The target was a GntR family transcriptional regulator from Anaerotruncus colihominis.

Target sequence: MGKQLTKVNEVYEYLMSELIQRNYKSGERLVISQISKKCNTSETPVREALRMLESDGYVKISANRGAIVVGFTRETILNIAEVKSVLGGYATRVCIDYLSPNDIRELYNINEQMYAALENNEVDLYSELNFLFHNTIYEHLPNADLLDLIHKVWDKWHFTTRVFSVTPQRMASSYQEHLTILSMIEKKMYKEVEEYVRQHKSKALFDWSEDFPSETIIK

Starting binder sequence: RRYYFFFLKRLFKKAIPRLEAAKADGTKKGKKKFPMLVKIAARILRFMSRSIRRSSDDDDDDDDDDDEELKEMLKTLKSLTDDYADKLKK

Structure prediction before any mutation:
């Protein structure tokens, strides 16, 4: 009993997973009693988890004891992408000194699996492997506060994963960009990898925003 | 923190229905997909195993529950792989 994670954290993780997987649509009401039943818990930890999700910007608490799933606008998505690129660039630079040759070999293997998934039209799996690639790097960060911020930004970005579903050409170029990142890591190109990762994300914003159809903007 | 482990678990759960669909698909496309998906699922499980070992340096009993989940996932992947091999013989 005292060795388990709190019920609040368990409910938070469950709801975050459901939100990321889009099992709740924008504007949908989250009913506390239904969540309590699904998580086999009382309503108190559900309310606490919803307050955490509201603080993180995923829901708005409803006066009638539930929450409403927040929709993302194009502007919000672009703002999240900018923060992600800045933090990701610096984090990748820091991780150069914490990645072993074996860690780098595993990152090359993840990237090869991304290419194989794309070749086999597994677009959603490709997107998840892209998250795996970057988060495997960040797990080597010594600064726990930076890692926590990166996790929060990537959760929000994961919540809006449609970016990769919209542009298959962008997904193919991500494979090549990962090879460049890994080469810079191996060569210990600290400033160059930070700027490359930051620009990689900024370029993706330009390509994505110029081609982004209005019907895919979430309000 | 367990963020990385939770992410790996979600990814593995997404891979399972894709494995099942590829196993059921007798076309050349399905036969190409199944081994690719097995490699991805196996890598996810290896990363989960590493994540558990990093946490177990704390001598925390919570790792026993994570080990049991990993064993169950390994059994699931092995079962799918064995069923597929048997299906190819027929």
């Amino acid at each position: 009993m005292g060795k388990q994670l709190t019920k609040v954290n368990e409910v938070y993780e469950y709801l975050m997973s459901e939100l990321i997987q889009r099992n709740y649509k924008s504007g949908e009401r989250l009913v506390i009693s239904q969540i309590s039943k699904k998580c086999n818990t009382s309503e108190t930890p559900v309310r606490e988890a919803l307050r955490m999700l509201e603080s993180d910007g995923y829901v708005k608490i409803s006066a009638n004891r539930g929450a409403i799933v927040v929709g993302f606008t194009r502007e919000t998505i672009l703002n999240i992408a900018e923060v992600k690129s800045v933090l990701g660039g610096y984090a990748t630079r820091v991780c150069i000194d914490y990645l072993s040759p074996n860690d780098i070999r595993e990152l090359y293997n993840i990237n090869e699996q991304m290419y194989a998934a794309l070749e086999n039209n597994e677009v959603d799996l490709y997107s998840e492997l892209n998250f795996l690639f970057h988060n495997t790097i960040y797990e080597h960060l010594p600064n726990a506060d930076l890692l926590d911020l990166i996790h929060k930004v990537w959760d929000k970005w994961h919540f809006t994963t449609r970016v990769f579903s919209v542009t298959p050409q962008r997904m193919a170029s991500s494979y090549q960009e990962h090879l460049t990142i890994l080469s810079m890591i191996e060569k210990k190109m600290y400033k160059e990898v930070e700027e490359y990762v930051r620009q990689h994300k900024s370029k993706a914003l330009f390509d994505w925003s110029e081609d982004f159809p209005s019907e895919t903007i979430i309000k | 923190r367990r963020y990385y482990f939770f992410f790996l678990k979600r990814l593995f759960k997404k891979a399972i229905p894709r494995l099942e669909a590829a196993k059921a698909d007798g076309t050349k496309k399905g036969k190409k997909k199944f081994p690719m998906l097995v490699k991805i699922a196996a890598r996810i499980l290896r990363f989960m195993s590493r994540s558990i070992r990093r946490s177990s340096d704390d001598d925390d009993d919570d790792d026993d529950d994570d080990d049991e989940e990993l064993k169950e996932m390994l059994k699931t992947l092995k079962s799918l792989t064995d069923d597929y091999a048997d299906k190819l013989k027929k």

All structures were modeled, and every effect on binding is a prediction, not a measurement.

The first trial made Phe7Pro + Arg18Met in the starting binder, the initial template. In helix 1, Phe7 lay against target Phe131 and Leu132, while Arg18 touched target Leu125 and formed salt bridges with Glu122 and Asp124. The complex was predicted to be far less stable, and no reliable binding arrangement emerged. Proline probably disrupted the helix, and methionine could not pair with acids, but the two effects were not separated.

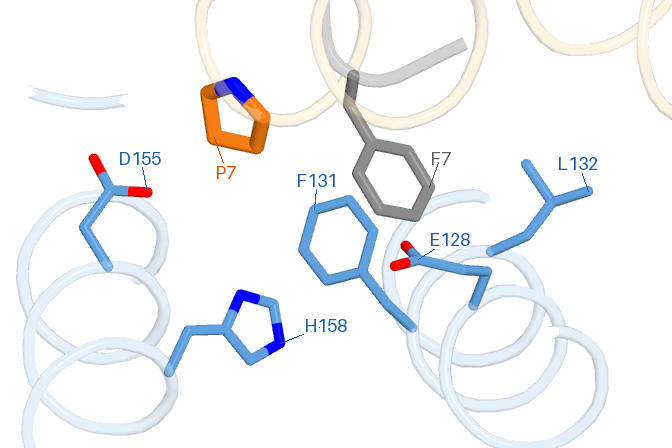
Phe7Pro is shown with the old side chain in gray, the new in orange, and target residues including Phe131 and Leu132 in blue. These views use one predicted model apiece and draw its polar contacts as dashes; only those that persist from model to model count as bonds in the text.

Trial 2 combined Arg18His + Ile40Val. Arg18 paired with the target's two acids, and Ile40, in helix 2, rested on target Gln113, Leu125 and Leu129. Predicted binding was weaker, so the template stood. The binder shifted, His18 kept only target Leu125, and Val40 merely grazed the surface. Binder Tyr4 also lost target Leu132. The shorter side chains probably sacrificed both charge pairing and close packing.

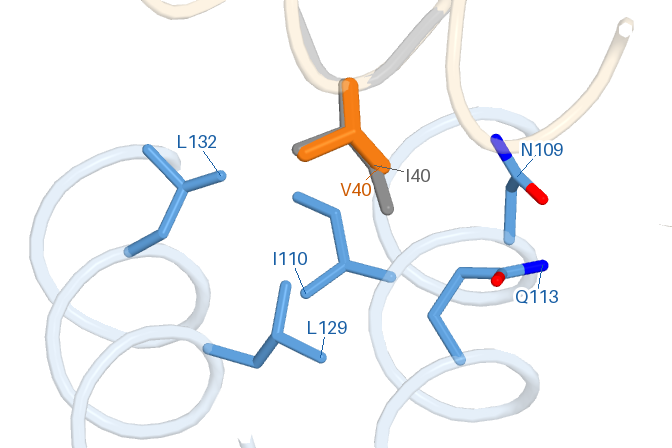
Ile40Val is shown near target Gln113 and Leu129, with the old binder overlaid on the new pose.

Trial 3 introduced Leu11Ile + Arg46Lys. Leu11, in helix 1, lay against target Glu128, whereas Arg46, in helix 2, had no lasting partner. In a word, the prediction was better, and this design became the template. Ile11 preserved the contact, and Lys46 formed a salt bridge with target Glu106. The added charge pair was a plausible cause, although neither replacement was tested alone.

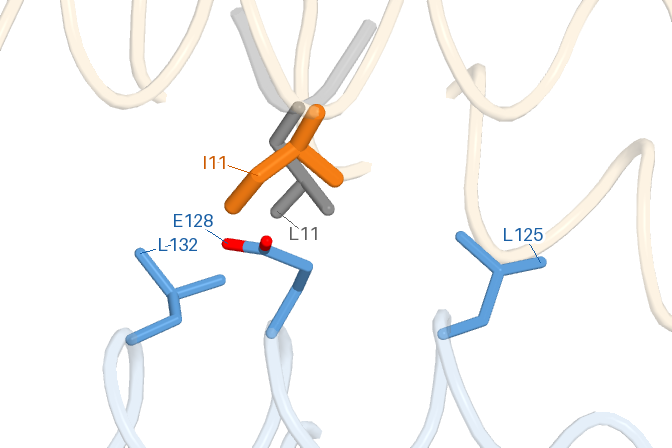
Leu11Ile is shown with target Leu125, Glu128 and Leu132.

Trial 4 made Leu8Val + Lys14Arg + Lys32Tyr + Lys33Gln. Leu8 and Lys32 brushed target Leu132 and Asn120, respectively. Lys14 paired with target Glu128, and Lys33 met target Asn120 and paired with Glu122. The modeled complex was far less stable, and the replacements were dropped. The binder docked differently, with Tyr32 on target His151 and Gln33 hydrogen-bonded to target Asn135 and Thr136. The lost salt bridges may have helped hold the original orientation.

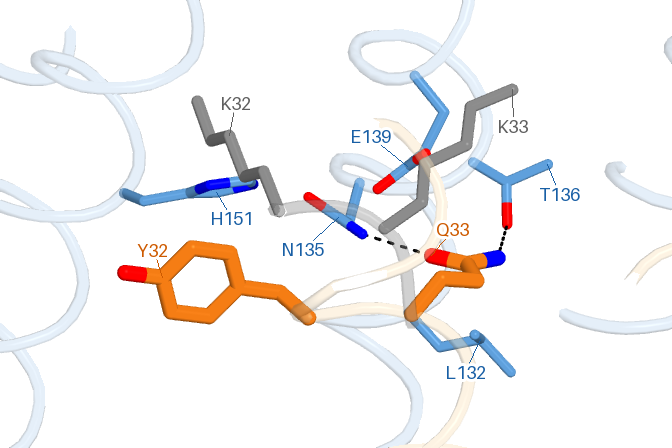
Lys32Tyr + Lys33Gln is shown near target Asn135, Thr136 and His151, with the old binder overlaid on the new pose.

Trial 5 tested Lys32Leu + Arg50Pro in helix 2. Lys32 only skimmed target Asn120, as Arg50 did target Asn102 and Glu106. Binding was predicted to be far weaker, and the template was kept. The variant could not be placed with confidence. Since so little direct contact was at stake, distortion of the helix by proline, which lacks a backbone amide hydrogen, was the likelier explanation.

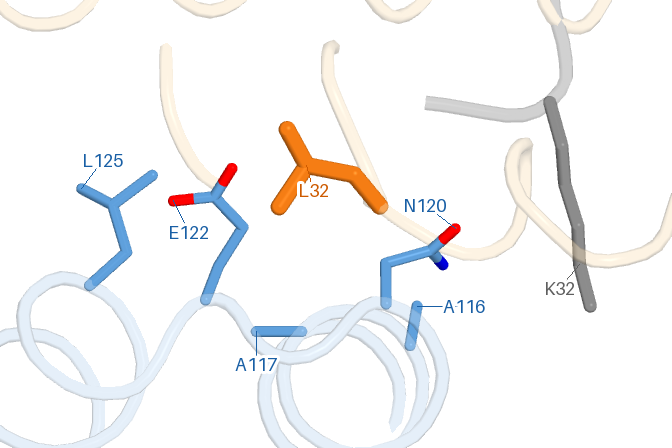
Lys32Leu is shown near target Asn120, with the variant overlaid on the template's pose.

Trial 6 combined Tyr3His + Tyr4Lys + Leu8Phe + Lys39Arg. In helix 1, Tyr3 met target His151 and hydrogen-bonded to Asp155, while Tyr4 lay among target Leu132, Asn135, Thr136 and Glu139, hydrogen-bonding to the threonine. Leu8 grazed target Leu132, and the Lys39 backbone bonded to target Gln113. The computed verdict was far worse, and the set was discarded. No dependable complex was obtained. Removing two well-packed tyrosines may have been responsible, though crowding by Phe8 was also possible.

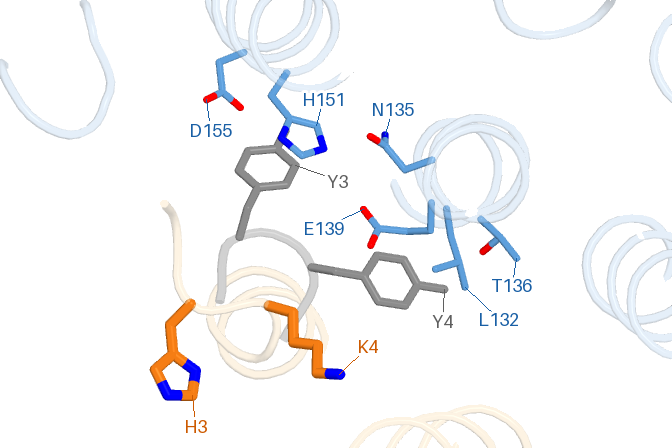
Tyr3His + Tyr4Lys is shown near target Thr136, His151 and Asp155, with the variant overlaid on the template's pose.

Trial 7 introduced Lys14Ser + Met36Asn. Lys14 formed a salt bridge with target Glu128, and Met36, in helix 2, covered target Ala116, Ala117 and Asn120. The complex was expected to be less stable, leaving the template unchanged. Ser14 made only a hydrogen bond to the glutamate, Asn36 moved to target Asn109, and the shifted binder lost contacts through Tyr3 and Tyr4. A short polar amide probably suited the two alanines poorly, and serine offered no charge.

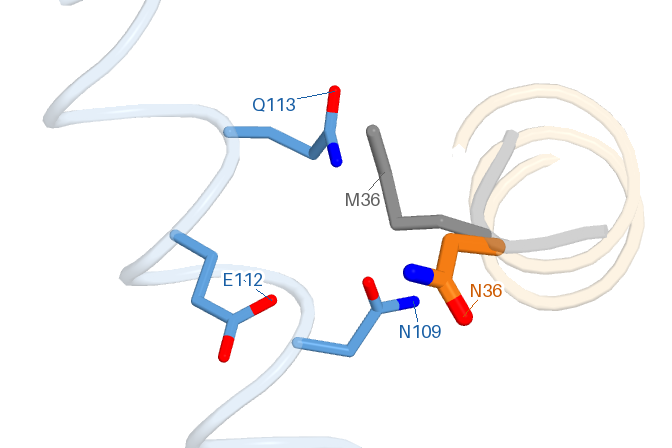
Met36Asn is shown near target Asn109, with the old binder overlaid on the new pose.

Trial 8 made Phe7Tyr + Arg43Thr. Phe7 touched target Phe131 and Leu132. Arg43, in helix 2, paired with target Glu106, touched Asn109 and hydrogen-bonded to Gln113. Predicted binding was stronger, and both replacements entered the template. Tyr7 stayed against target Phe131, and Thr43 kept a hydrogen bond to target Gln113 without the salt bridge. These reduced contacts did not explain the gain.

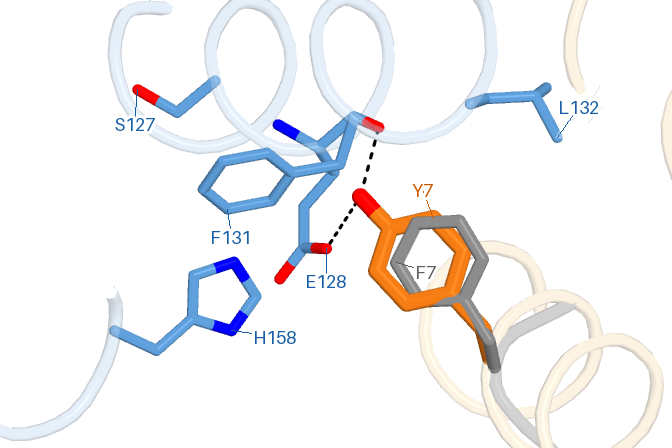
Phe7Tyr is shown near target Glu128, Phe131 and Leu132, with the old binder overlaid on the new pose.

Trial 9 tested Lys14Asn + Phe47His. Lys14 paired with target Glu128, while Phe47, in helix 2, lay on target Glu106, Ile110 and Leu132. The prediction was worse, and neither was retained. Asn14 and His47 hydrogen-bonded to target Glu128 and Glu106, respectively, but the Lys14 salt bridge disappeared, as did one between binder Arg50 and target Glu106. The hydrogen bonds apparently did not repay the loss of charge pairing and of a nonpolar ring.

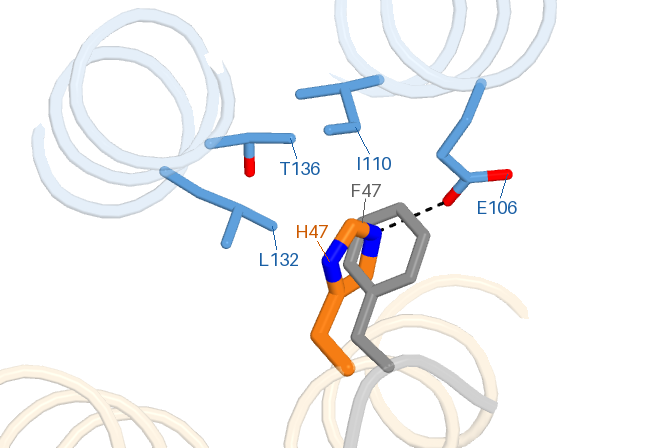
Phe47His is shown with target Glu106, Ile110, Leu132 and Thr136.

Trial 10 combined Val38Ala + Lys39Gln in helix 2. Val38 made no persistent contact, and Lys39 now only brushed target Asn109 and Gln113. The modeled complex was about as stable as before, so the template stood. Ala38 remained unengaged, and Gln39 bonded to target Gln113 through its backbone. Neither side chain appeared to matter much at the interface.

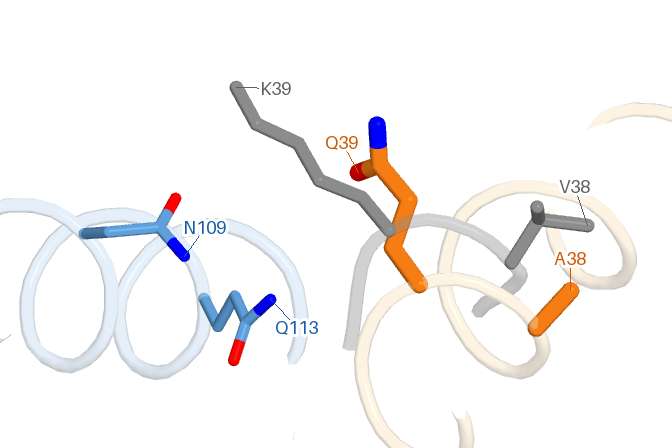
Val38Ala + Lys39Gln is shown with target Asn109 and Gln113.

Trial 11 introduced Phe47Leu + Leu74Arg. Phe47 covered target Glu106, Ile110 and Leu132, whereas Leu74, in helix 3, had no regular target partner. Predicted binding was essentially the same, and the pair was not adopted. Leu47 retained target Glu106 and Leu132, Arg74 stayed unengaged, and binder Thr43 gained a hydrogen bond to target Asn109. A smaller nonpolar side chain thus seemed sufficient at position 47.

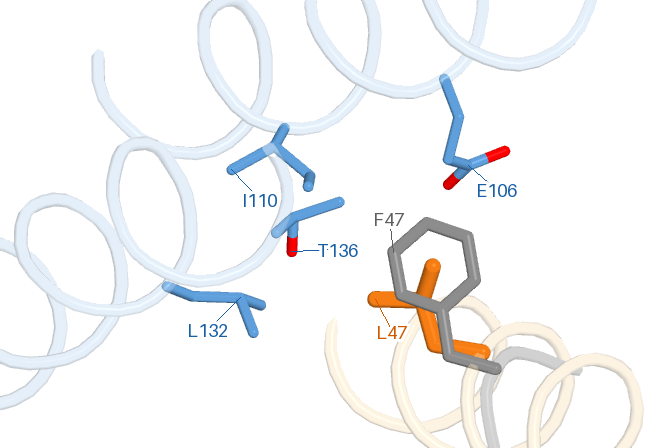
Phe47Leu is shown with target Glu106, Ile110 and Leu132.

Trial 12 made Ile11Val + Lys32Arg. Ile11 rested on target Glu128, and Lys32 lightly touched target Asn120. The computed result was worse, and the template was kept. Val11 still met the glutamate, and Arg32 gained a hydrogen bond to the asparagine, so the contacts offered no clear explanation. Valine, one carbon smaller, may have filled the space less well.

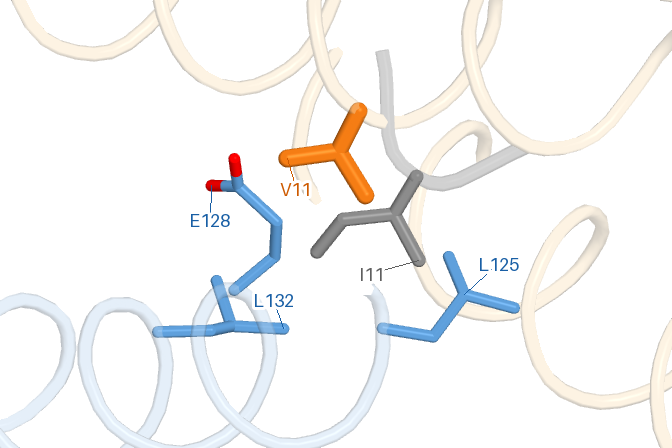
Ile11Val is shown with target Leu125, Glu128 and Leu132.

Trial 13 tested Tyr3Leu + Tyr7Leu + Lys14Gln + Arg18Met along helix 1. The tyrosines engaged target His151, Asp155 and Phe131, and the basic residues paired with target Glu128, Glu122 and Asp124. Predicted stability was little changed, and the template remained. Leu3 met target His151, Leu7 met target Phe131 and Leu132, and Met18 lay on target Glu122 and Leu125, while Gln14 made only glancing contact. Nonpolar packing may have offset the missing salt bridges, which were dispensable in this combination.

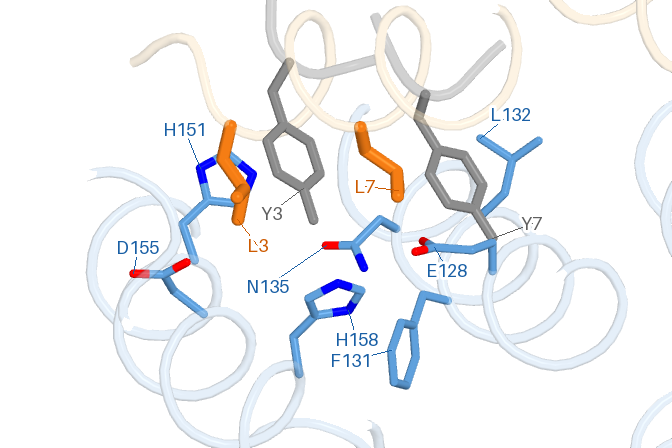
Tyr3Leu + Tyr7Leu is shown with target Phe131, Leu132 and His151.

Trial 14 combined Arg1Tyr + Tyr4His + Arg18Tyr + Phe47Tyr. The terminal Arg1 had no steady partner, Tyr4 occupied the patch around target Thr136, Arg18 paired with target Glu122 and Asp124, and Phe47 met target Glu106, Ile110 and Leu132. The prediction was far worse, and all four were dropped. The binder slid, placing Tyr1 by target His151, His4 by target Glu128 and Tyr47 by target Asn135, while Tyr18 lost contact. As in trial 6, removing Tyr4 may have released an anchor, though its share was uncertain.

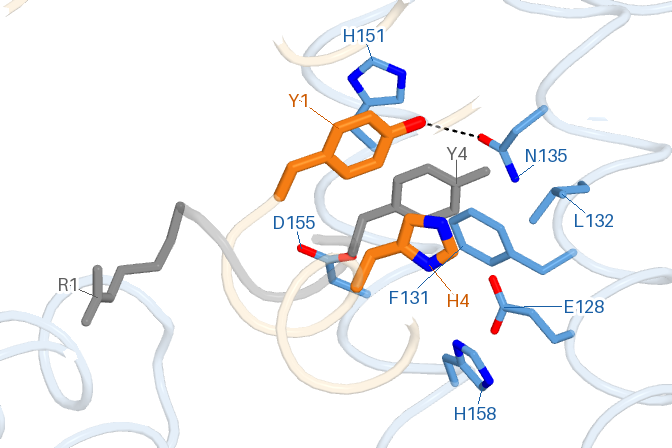
Arg1Tyr + Tyr4His is shown near target Glu128, Phe131 and His151, with the old binder overlaid on the new pose.

Trial 15 introduced Tyr3Arg + Lys32Ser. Tyr3 contacted target His151 and Asp155, and Lys32 grazed target Asn120. The complex was expected to be about equally stable, and the template was unchanged. Arg3 kept the histidine contact and formed salt bridges with target Glu13 and Asp155, while Ser32 hydrogen-bonded to the asparagine. Charge pairing apparently could stand in for the tyrosine's interactions.

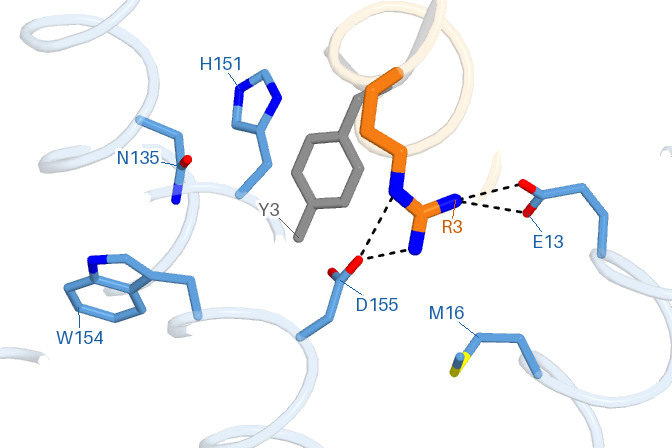
Tyr3Arg is shown with target Glu13, His151 and Asp155.

Trial 16 made Ile11Leu + Phe47Leu. Ile11 touched target Glu128, and Phe47 touched target Glu106, Ile110 and Leu132. Computed binding was about the same, so neither was carried forward. The leucines kept all these partners except Ile110. Elsewhere in the binder, Arg10 and Arg50 lost salt bridges, and Thr43 gained a bond to target Asn109. The tolerated return to Leu11 hinted that Lys46 had mattered more in trial 3.

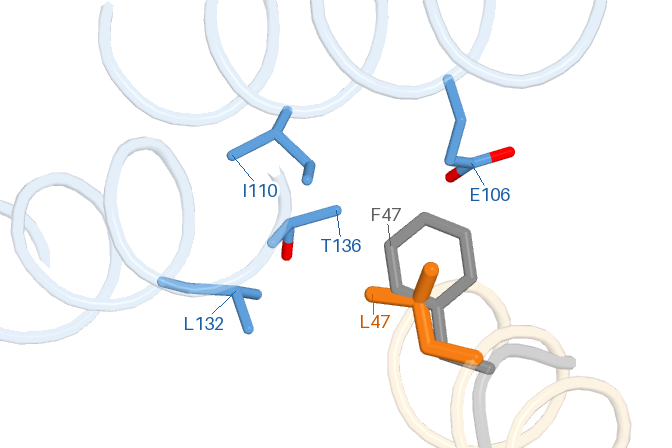
Phe47Leu is shown beside target Glu106, Ile110, Leu132 and Thr136.

Trial 17 tested Tyr3Trp + Lys39Gln + Ala42Glu + Phe47Leu. Tyr3 met target His151 and Asp155, Lys39 skimmed target Asn109 and Gln113, Ala42 had no lasting contact, and Phe47 lay on target Glu106, Ile110 and Leu132. The prediction was better, and the variant became the template. Trp3 kept the tyrosine's contacts, including the hydrogen bond, and also reached target Asn135. The Gln39 backbone bonded to target Gln113, Glu42 remained unengaged, and Leu47 touched target Leu132. Since Gln39 and Leu47 had appeared in neutral trials, the broader indole ring was a plausible contributor, but it was not isolated.

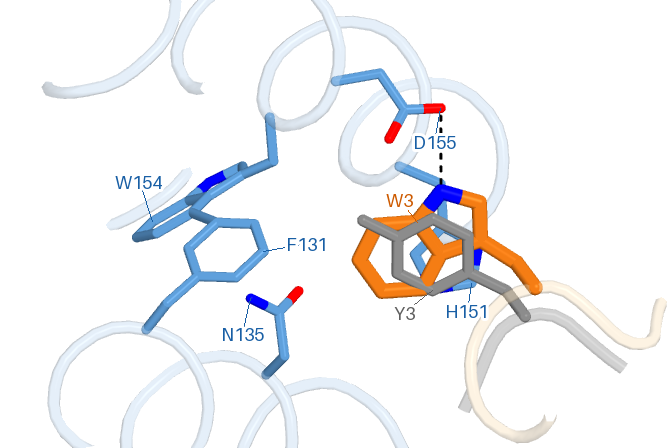
Tyr3Trp is shown with target Asn135, His151 and Asp155.

This design was the best overall and was predicted to be far better than the start. It carried Tyr3Trp + Phe7Tyr + Leu11Ile + Lys39Gln + Ala42Glu + Arg43Thr + Arg46Lys + Phe47Leu, and its interface was modeled with confidence.

Final binder sequence: RRWYFFYLKRIFKKAIPRLEAAKADGTKKGKKKFPMLVQIAETILKLMSRSIRRSSDDDDDDDDDDDEELKEMLKTLKSLTDDYADKLKK

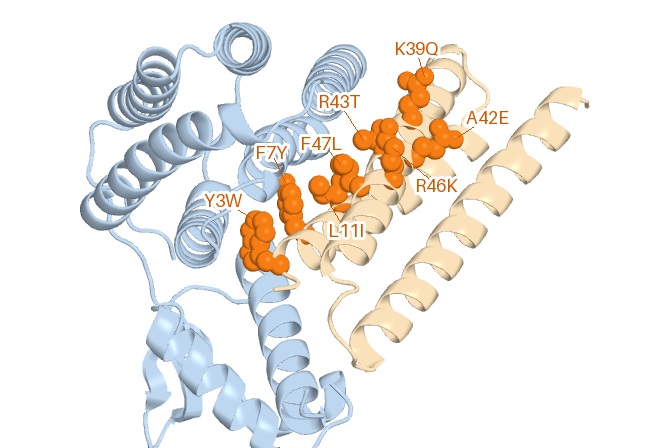
The final complex is shown with the target in pale blue, the binder in pale orange, and side chains that differ from the start as orange spheres.

On binder helix 1, the predictions favored large side chains that combined packing with hydrogen bonding: Trp3 at target His151 and Asp155, Tyr4 at target Thr136, and Tyr7 on target Phe131 and Leu132, with a hydrogen bond to Glu128. Binder positions 3 and 7 tolerated alternatives, and position 11 suited isoleucine or leucine. On helix 2, they favored nonpolar Met36, Ile40 and Leu47 over the target's alanines and leucines, with polar Thr43 beside target Asn109 and Gln113. Basic binder residues complemented the surrounding acids, with Lys14 at target Glu128, Arg18 and Lys33 around target Glu122, and Lys46 at target Glu106.

The predictions disfavored combinations that put proline in a binder helix, replaced Tyr4, shortened the nonpolar side chains at positions 11, 36 or 40, or made position 47 polar. Giving up the charges at positions 14 and 18 also fared poorly, except in one set that added nonpolar side chains. Because every trial joined several replacements, each of these preferences remained an inference.